Interviewer: The binder covers a surface of a bacterial transcription initiation protein where helices and loops border glycine-rich strands, mixing nonpolar patches with acidic side chains.

The target sequence is: MTKYLISFPSAAMQVPANEMEAVSEDSHAAIRQAKEAGVYVFGGGIDESVPPVLVSADGTTAQGGYPWAPPINGGFAVFEVPTREEAIAWAARLARACRCDQELRVFGFDPES

The starting minibinder, 63 residues long, is: MILTYEEAKKEIKDLMKDMGLNSFIDLIILRQLAKQIKNAKTKEEKEEASKAFLKILEKAKKQ

Structure prediction before any mutation:
């Protein structure tokens, strides 16, 4: 079993206003199906109303993230499945439901997690 | 009903206090609809985005 991150930035969801109710219904159904299949670990969205900070080892903060890195926002979900092929299949289901491509990343094994 | 962008932002902020997963997808939808309200070039576009926003907001509150 391997954990995968499935995500999309908010701006990727380019859907006309009159289609958003269907996106909501389809996305809720896809996540419900993942929970019922036992593959859903957790998910959430980045709260864009709370600006990110860089935190130094002494606990001081600076506004923003790393300036050379793209901002992180949007929806994020962690799935746990046996194979990469199964992870791709779940990402494709989410892409259809959310009406936007999903980024798929794999977590390395960490025995302390 | 036609929302202002500031009214839409306030509703989103109020919704975020107890976010579960069932609400987070709707939050992204509400943010995209708020952008459509902000960027609407006609009254009809603003009204359509506002109607959709209120529909999704009502569903999210019932969760």
């Amino acid at each position: 079993m391997t954990k995968y991150l499935i995500s999309f930035p908010s701006a990727a969801m380019q859907v006309p206003a009159n289609e958003m109710e269907a996106v909501s219904e389809d996305s809720h159904a896809a996540i419900r199906q993942a929970k019922e299949a036992g593959v859903y670990v957790f998910g959430g969205g980045i709260d864009e109303s709370v600006p990110p900070v860089l935190v130094s080892a002494d606990g001081t903060t600076a506004q923003g993230g790393y300036p050379w890195a793209p901002p992180i926002n949007g929806g994020f979900a962690v799935f746990e499945v046996p194979t990469r092929e199964e992870a791709i299949a779940w990402a494709a289901r989410l892409a259809r439901a959310c009406r936007c491509d999903q980024e798929l990343r794999v977590f390395g094994f960490d025995p302390e997690s | 009903m036609i929302l202002t962008y500031e009214e839409a932002k306030k509703e989103i902020k109020d919704l975020m206090k107890d976010m579960g997963l069932n609400s987070f997808i709707d939050l992204i939808i509400l943010r995209q609809l708020a952008k459509q309200i902000k960027n609407a070039k006609t009254k009809e576009e603003k009204e359509e985005a506002s109607k959709a926003f209120l529909k999704i907001l009502e569903k999210a509150k019932k969760q």

How do they meet?

Designer: The binder's second helix and the loop before it make most of the contacts, while its third helix lies beside target Glu21 and Glu25. Every structure and binding effect here is a computer prediction, not a measurement. Each candidate makes replacements in the incumbent, the best binder so far.

Interviewer: Binder Ile28 rests against target Phe8, Ser10, Met13 and Gly74. What does Ile28→Asn do?

Designer: It is predicted to bind worse. Asparagine hydrogen-bonds to the backbone of target Ser10 but leaves the other neighbours. That bond probably cannot repay the lost nonpolar packing.

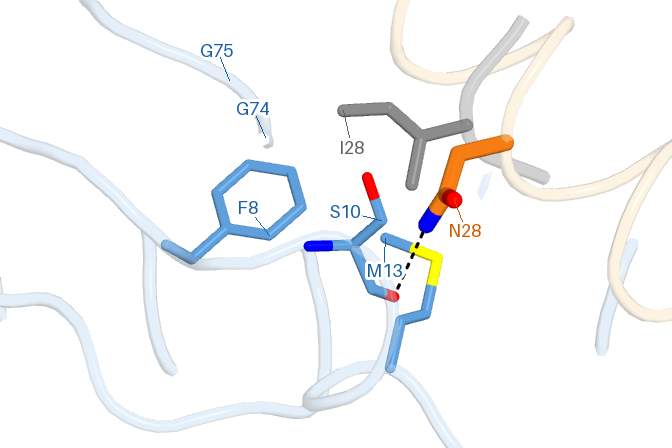
Ile28→Asn near target Phe8, Ser10 and Met13, with the old side chain gray, the new one orange and target residues blue. Here and below, any dashes link polar atoms that lie close in one sampled model; the description keeps to bonds found in a majority of the models.

Interviewer: What about Ile25→Glu/Gln36→Val/Ile56→Tyr? Ile25 touches target Ser27 and Ile31, Gln36 bonds to the target backbone at Val15 and Ala17, and Ile56 meets target Glu21.

Designer: Predicted binding is far worse, with no reliable placement of the binder. A charge beside target Ile31 may be costly, but any of the replacements could contribute.

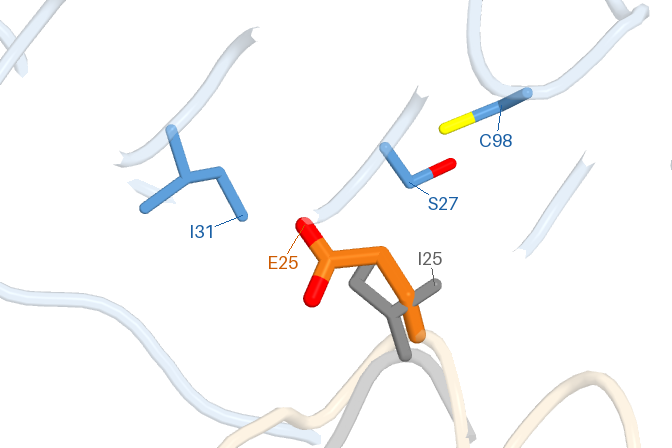
Ile25→Glu laid onto the earlier pose, near target Ser27, Ile31 and Cys98.

Interviewer: Take Phe24→Leu/Arg31→Ile/Leu33→Ser. Phe24 covers target Gly44, Gly45 and Gly75, and Leu33 covers target Ala17 and Met20. Arg31 bonds to the target's Ile46 backbone, pairs with its Asp47 and touches its Glu48.

Designer: This candidate is predicted to bind far worse, and no clear complex emerges. Glycines leave a flat surface suited to an aromatic ring, so losing Phe24 may hurt, though its effect is not isolated.

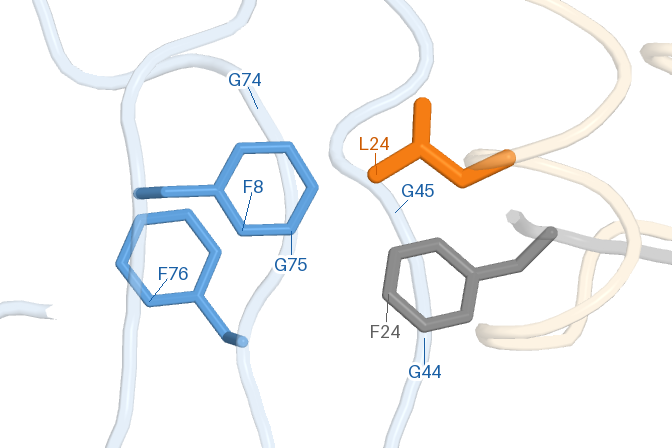
Phe24→Leu near target Gly44, Gly45 and Gly75.

Interviewer: And Arg31→Glu/Leu33→Phe/Lys55→Gln? It revisits Arg31 and Leu33, and changes a lysine salt-bridged to target Glu21.

Designer: Far worse binding is predicted, without a dependable pose. Removing positive charges and adding a negative one plausibly suits this acidic surface poorly, and phenylalanine may crowd target Met20.

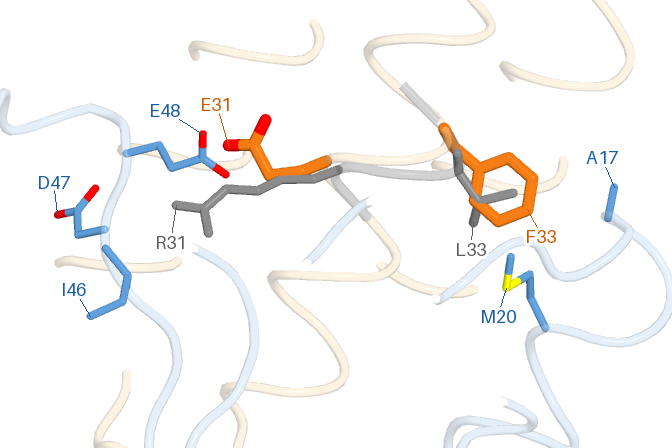
Leu33→Phe/Arg31→Glu near target Ala17, Met20, Asp47 and Glu48.

Interviewer: How does Gln36→Val fare alone, given the glutamine's bonds to target Val15 and Ala17?

Designer: It is predicted to bind worse. Valine keeps no lasting contact with the target, presumably because its side chain is short and cannot hydrogen-bond.

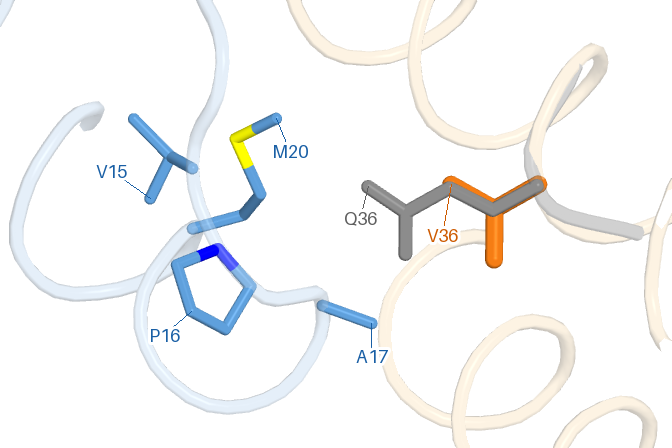
Gln36→Val near target Val15 and Ala17.

Interviewer: Binder Ile29 sits among target Met13, Met20, Val23 and Ser24. What follows from Ile29→Ser?

Designer: That replacement alone makes predicted binding far worse and leaves the pose uncertain. Serine is probably too small to fill this mostly nonpolar pocket.

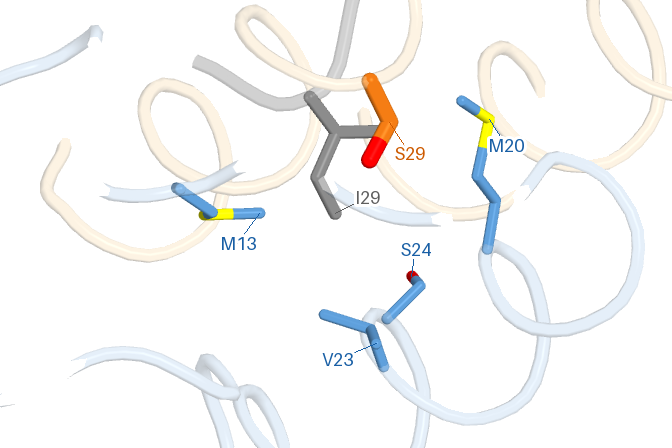
Ile29→Ser near target Met13, Met20, Val23 and Ser24.

Interviewer: Consider Asp26→Pro/Ala49→Ser/Lys55→Glu. Asp26 hydrogen-bonds to target Ser24 and His28, Ala49 grazes target Ala17, and Lys55 pairs with target Glu21.

Designer: The candidate is predicted to bind far worse, with no trustworthy contacts to inspect. Proline cannot supply the aspartate's bonds, and glutamate may repel target Glu21, but their shares are unknown.

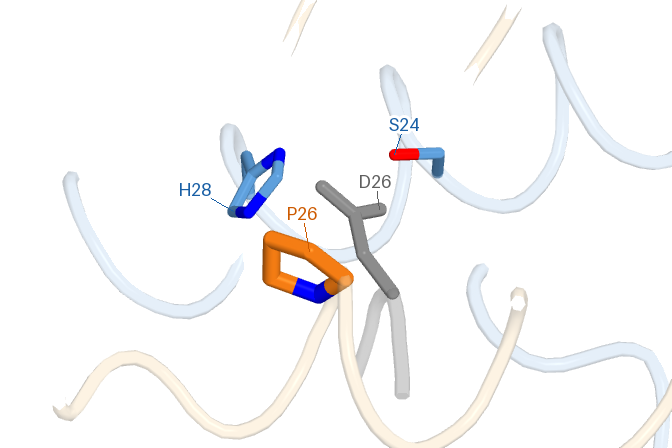
Asp26→Pro near target Ser24 and His28.

Interviewer: What of Asn22→Ala/Arg31→Tyr/Glu48→Phe? Asn22 has no regular partner, Arg31 engages target Ile46 through Glu48, and the binder's own Glu48 brushes target Ala17 and Asn18.

Designer: Modelled binding is far worse, and the binder finds no convincing position. A bulky tyrosine may fit that target loop badly, although the other replacements could matter too.

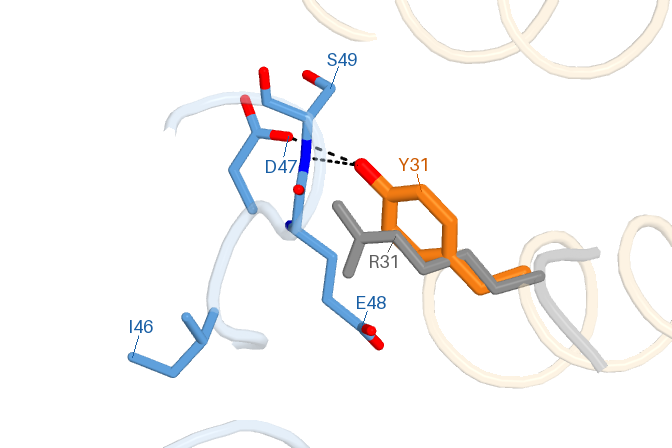
Arg31→Tyr near target Ile46, Asp47 and Glu48.

Interviewer: Back in the pocket by target Met13, Met20, Val23 and Ser24, what does Ile29→Thr give?

Designer: It is predicted to bind about as well, so the incumbent stays. Threonine keeps those neighbours except Val23. It branches like isoleucine, and its methyl group may preserve packing that serine cannot.

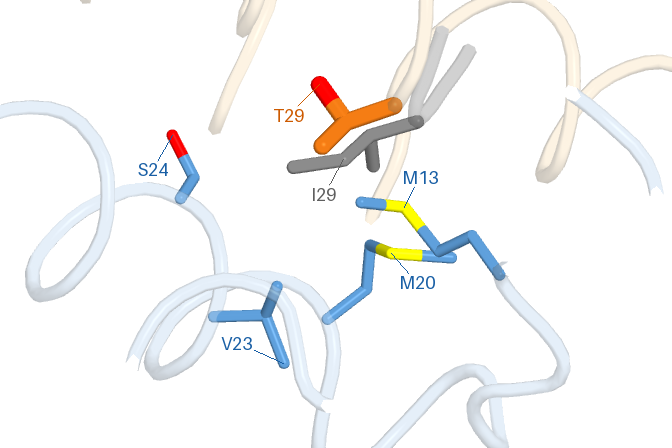
Ile29→Thr near target Met13, Met20, Val23 and Ser24.

Interviewer: Leu21→Trp/Asp26→Lys/Ile29→Lys changes that same isoleucine, the aspartate bonded to target Ser24 and His28, and a leucine without a stable contact. What happens?

Designer: The prediction is far worse binding, with no credible arrangement. Burying lysine among the target's methionines is one likely cause, and losing the aspartate's bonds is another.

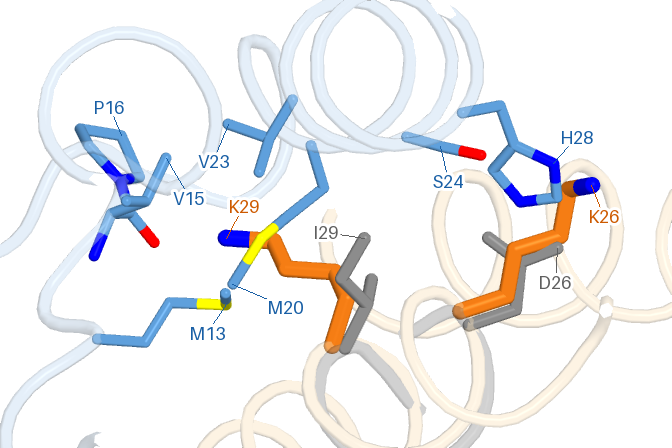
Ile29→Lys/Asp26→Lys laid onto the earlier pose, near target Met13, Met20, Ser24 and His28.

Interviewer: What about Arg31→Gln, where arginine bonds to the target's Ile46 backbone and forms a salt bridge with its Asp47?

Designer: This is predicted to bind better and becomes the incumbent. Glutamine loses the salt bridge but bonds to the target backbone at both Ile46 and Glu48, while binder Leu27 settles against target Gly45 and Asp47. Matching this loop's backbone seems more useful than matching its charge.

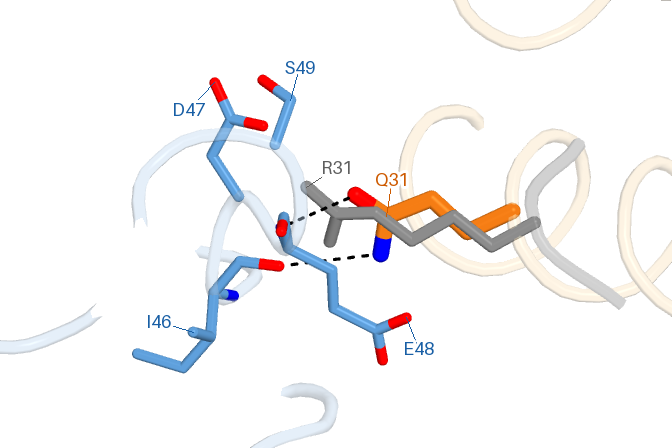
Arg31→Gln near target Ile46, Asp47 and Glu48.

Interviewer: Binder Ile28 now touches target Phe8, Gly45, Gly74 and Gly75. How does Ile28→Pro compare?

Designer: Predicted binding is essentially unchanged, and the incumbent remains. Proline keeps all those contacts but Gly75, and binder Phe24 shifts from target Gly43 and Gly44 toward Phe8, Leu94 and Cys98. The compact ring apparently supplies the nonpolar contact that asparagine lacks.

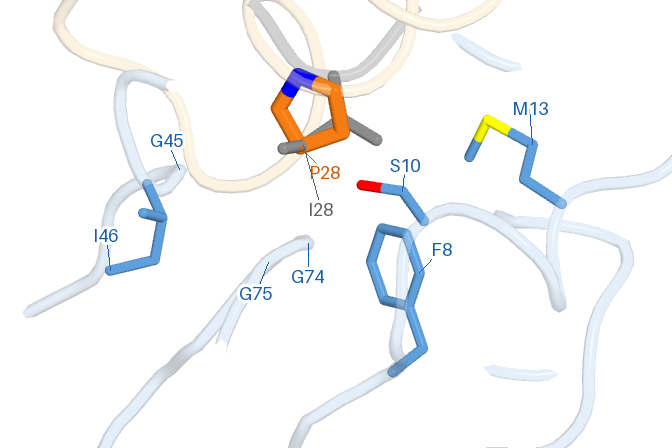
Ile28→Pro near target Phe8, Gly45 and Gly74.

Interviewer: And the combination Ile25→Ala/Ile28→Pro/Gln32→Asn? Here Ile25 meets target Phe8, Ser27 and Cys98, while Gln32 bonds to the target backbone at Ser10 and Met13.

Designer: Better binding is predicted, so all three carry forward. Ala25 only skims the target, Pro28 and Phe24 pack as just described, and Asn32 keeps the bond to target Met13 while touching Met20. Smaller side chains may let the helix seat more snugly. Proline alone is neutral, so the gain appears to need at least one of its companions.

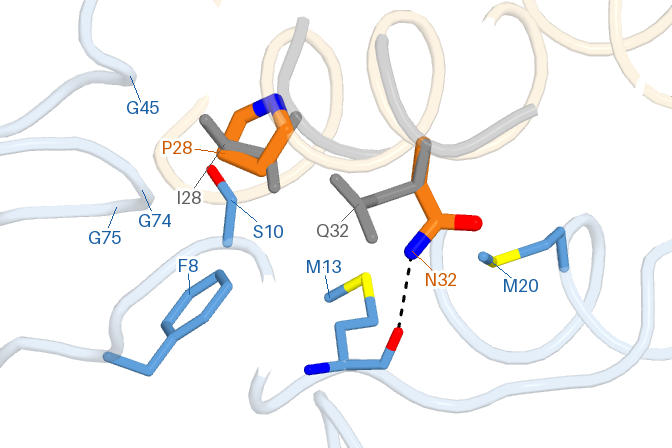
Ile28→Pro/Gln32→Asn near target Phe8, Met13 and Met20.

Interviewer: Take Met16→Arg/Ala25→Ser/Ile56→Asn. Met16 grazes target Asp47, Ala25 grazes target Ser27 and Cys98, and Ile56 lies against target Met20, Glu21 and Ser24.

Designer: It is predicted to bind far worse, although Arg16 pairs with target Asp47 and Ser25 bonds to target Ser27. Asn56 retains only target Met20, and binder Asp26 loses its bond to target Ser24. Those losses along the target helix may outweigh the new polar contacts.

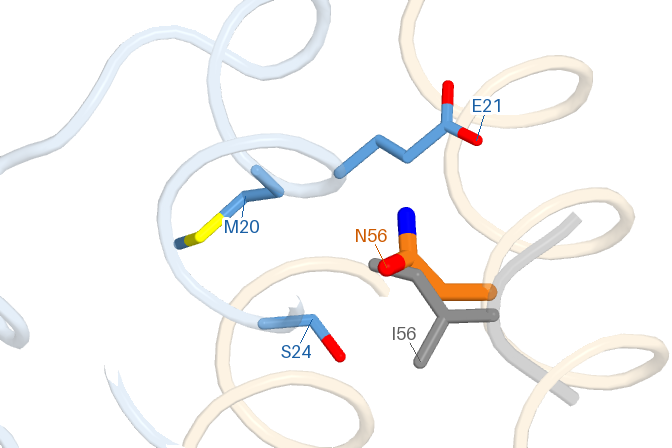
Ile56→Asn near target Met20, Glu21 and Ser24.

Interviewer: Binder Lys59 forms salt bridges with target Glu21 and Glu25. What does Lys59→Gly do?

Designer: Predicted binding gets worse. Glycine holds neither glutamate, which probably explains the loss, and it may also loosen the binder's helix.

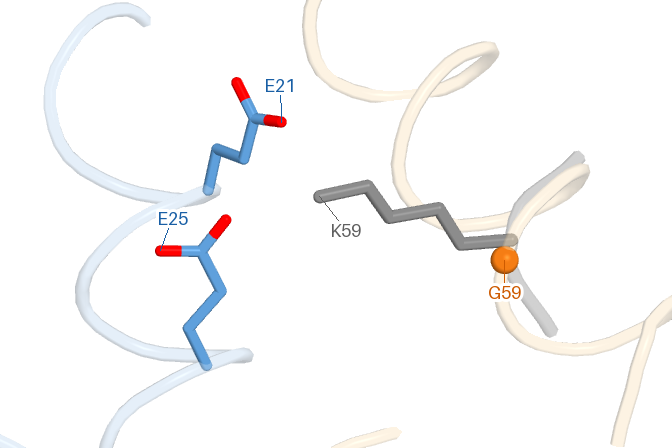
Lys59→Gly near target Glu21 and Glu25.

Interviewer: How about Asp26→Ser/Ile29→Val/Lys35→Arg? Asp26 holds target Ser24 and His28, Ile29 fills the methionine pocket, and Lys35 pairs with target Glu48.

Designer: This candidate is predicted to bind worse. Arg35 keeps the salt bridge, but Ser26 bonds only to target His28, and Val29 touches only the methionines. A weaker grip around target Val23 and Ser24 may be responsible.

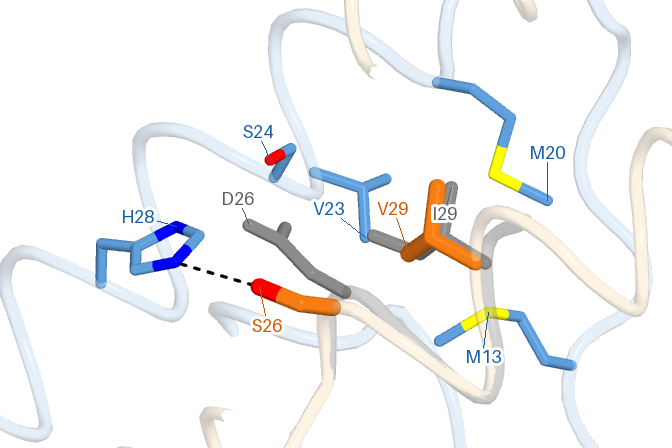
Ile29→Val/Asp26→Ser near target Met20, Val23, Ser24 and His28.

Interviewer: And Leu21→Ile/Asp26→Gln/Ile29→Leu, starting from those same Asp26 and Ile29 contacts and an unengaged Leu21?

Designer: Again, worse binding is predicted. Ile21 stays unengaged and Leu29 keeps the pocket contacts, while Gln26 touches target His28 without the aspartate's hydrogen bonds. That suggests position 26 as the cause without isolating it.

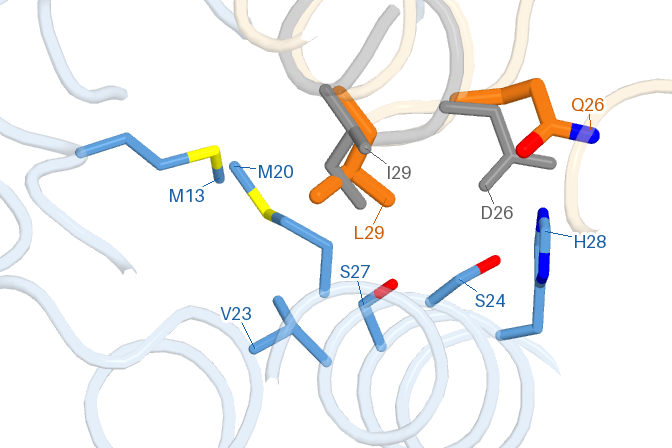
Ile29→Leu/Asp26→Gln near target Met13, Met20, Ser24 and His28.

Interviewer: What comes of Leu27→Ile/Gln31→Ile/Lys55→His? Leu27 meets target Gly45 and Asp47, Gln31 bonds to target Ile46 and Glu48, and Lys55 pairs with target Glu21.

Designer: It is predicted to bind worse. Ile27 keeps the same neighbours, but Ile31 merely leans on target Glu48, and His55 trades the salt bridge for a hydrogen bond. The lost backbone bonds and charge pairing could both contribute.

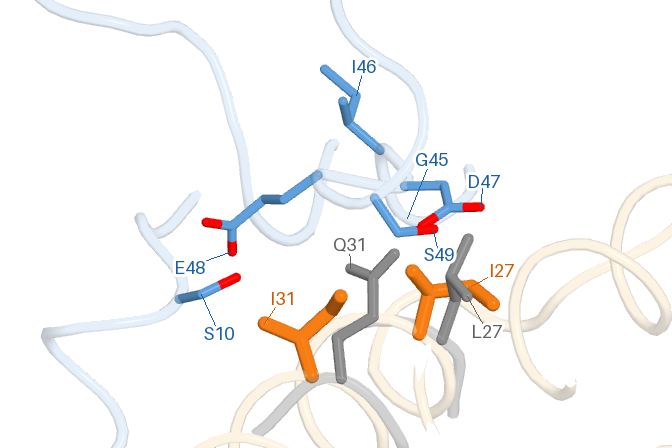
Gln31→Ile/Leu27→Ile near target Gly45, Ile46, Asp47 and Glu48.

Interviewer: Consider Leu15→Val/Met19→His/Asn22→Gly. Leu15 and Met19 have no consistent target contact, and Asn22 brushes target Gly43.

Designer: The candidate is predicted to bind better and becomes the incumbent. Val15 and His19 remain without partners, and Gly22 only grazes target His28 and Ile31, so their own contacts explain little. Nearby, the backbone of binder Leu21 gains a hydrogen bond to target His28, and binder Ser23 gains one to target Ser27. Glycine may let the loop adopt a closer fit, though no single replacement can take the credit.

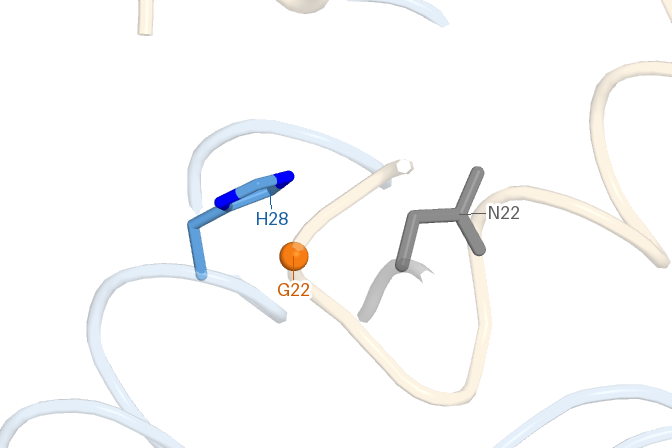
Asn22→Gly near target His28, with the old binder laid onto the new pose.

Interviewer: Which design is best overall?

Designer: That one, which is predicted to bind far better than the start, with a confidently modelled interface. It carries Leu15→Val/Met19→His/Asn22→Gly/Ile25→Ala/Ile28→Pro/Arg31→Gln/Gln32→Asn.

Its sequence is: MILTYEEAKKEIKDVMKDHGLGSFADLPILQNLAKQIKNAKTKEEKEEASKAFLKILEKAKKQ

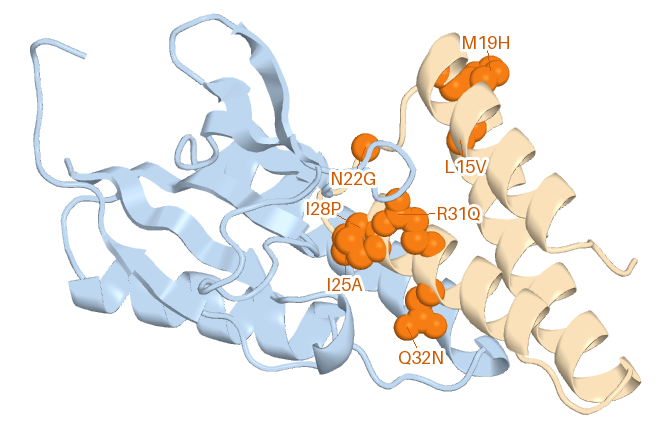
The whole final complex, with the target pale blue, the binder pale orange and side chains that differ from the start as orange spheres.

Interviewer: So what does this target want from a binder?

Designer: The predictions favor a nonpolar centre: binder Phe24 over the glycine-rich strands, proline or isoleucine at 28 against target Phe8, and isoleucine at 29 in the methionine pocket, where threonine is tolerated. Binder Leu33 and Ile56 extend the packing around target Met20.

Around that centre, they favor binder Gln31 and Gln36 bonding to the target's loop backbones, Asp26 bonding to target Ser24 and His28, and lysines at 55 and 59 facing the acidic target helix. Smaller residues at binder positions 22, 25 and 32 accompany predicted gains. Support is most direct at 28, 29, 31, 36 and 59, since the other positions change only in groups.

They disfavor asparagine at 28, serine at 29, valine at 36 and glycine at 59, along with combinations that remove Asp26, put charge into the nonpolar centre or point acidic side chains at the target's own.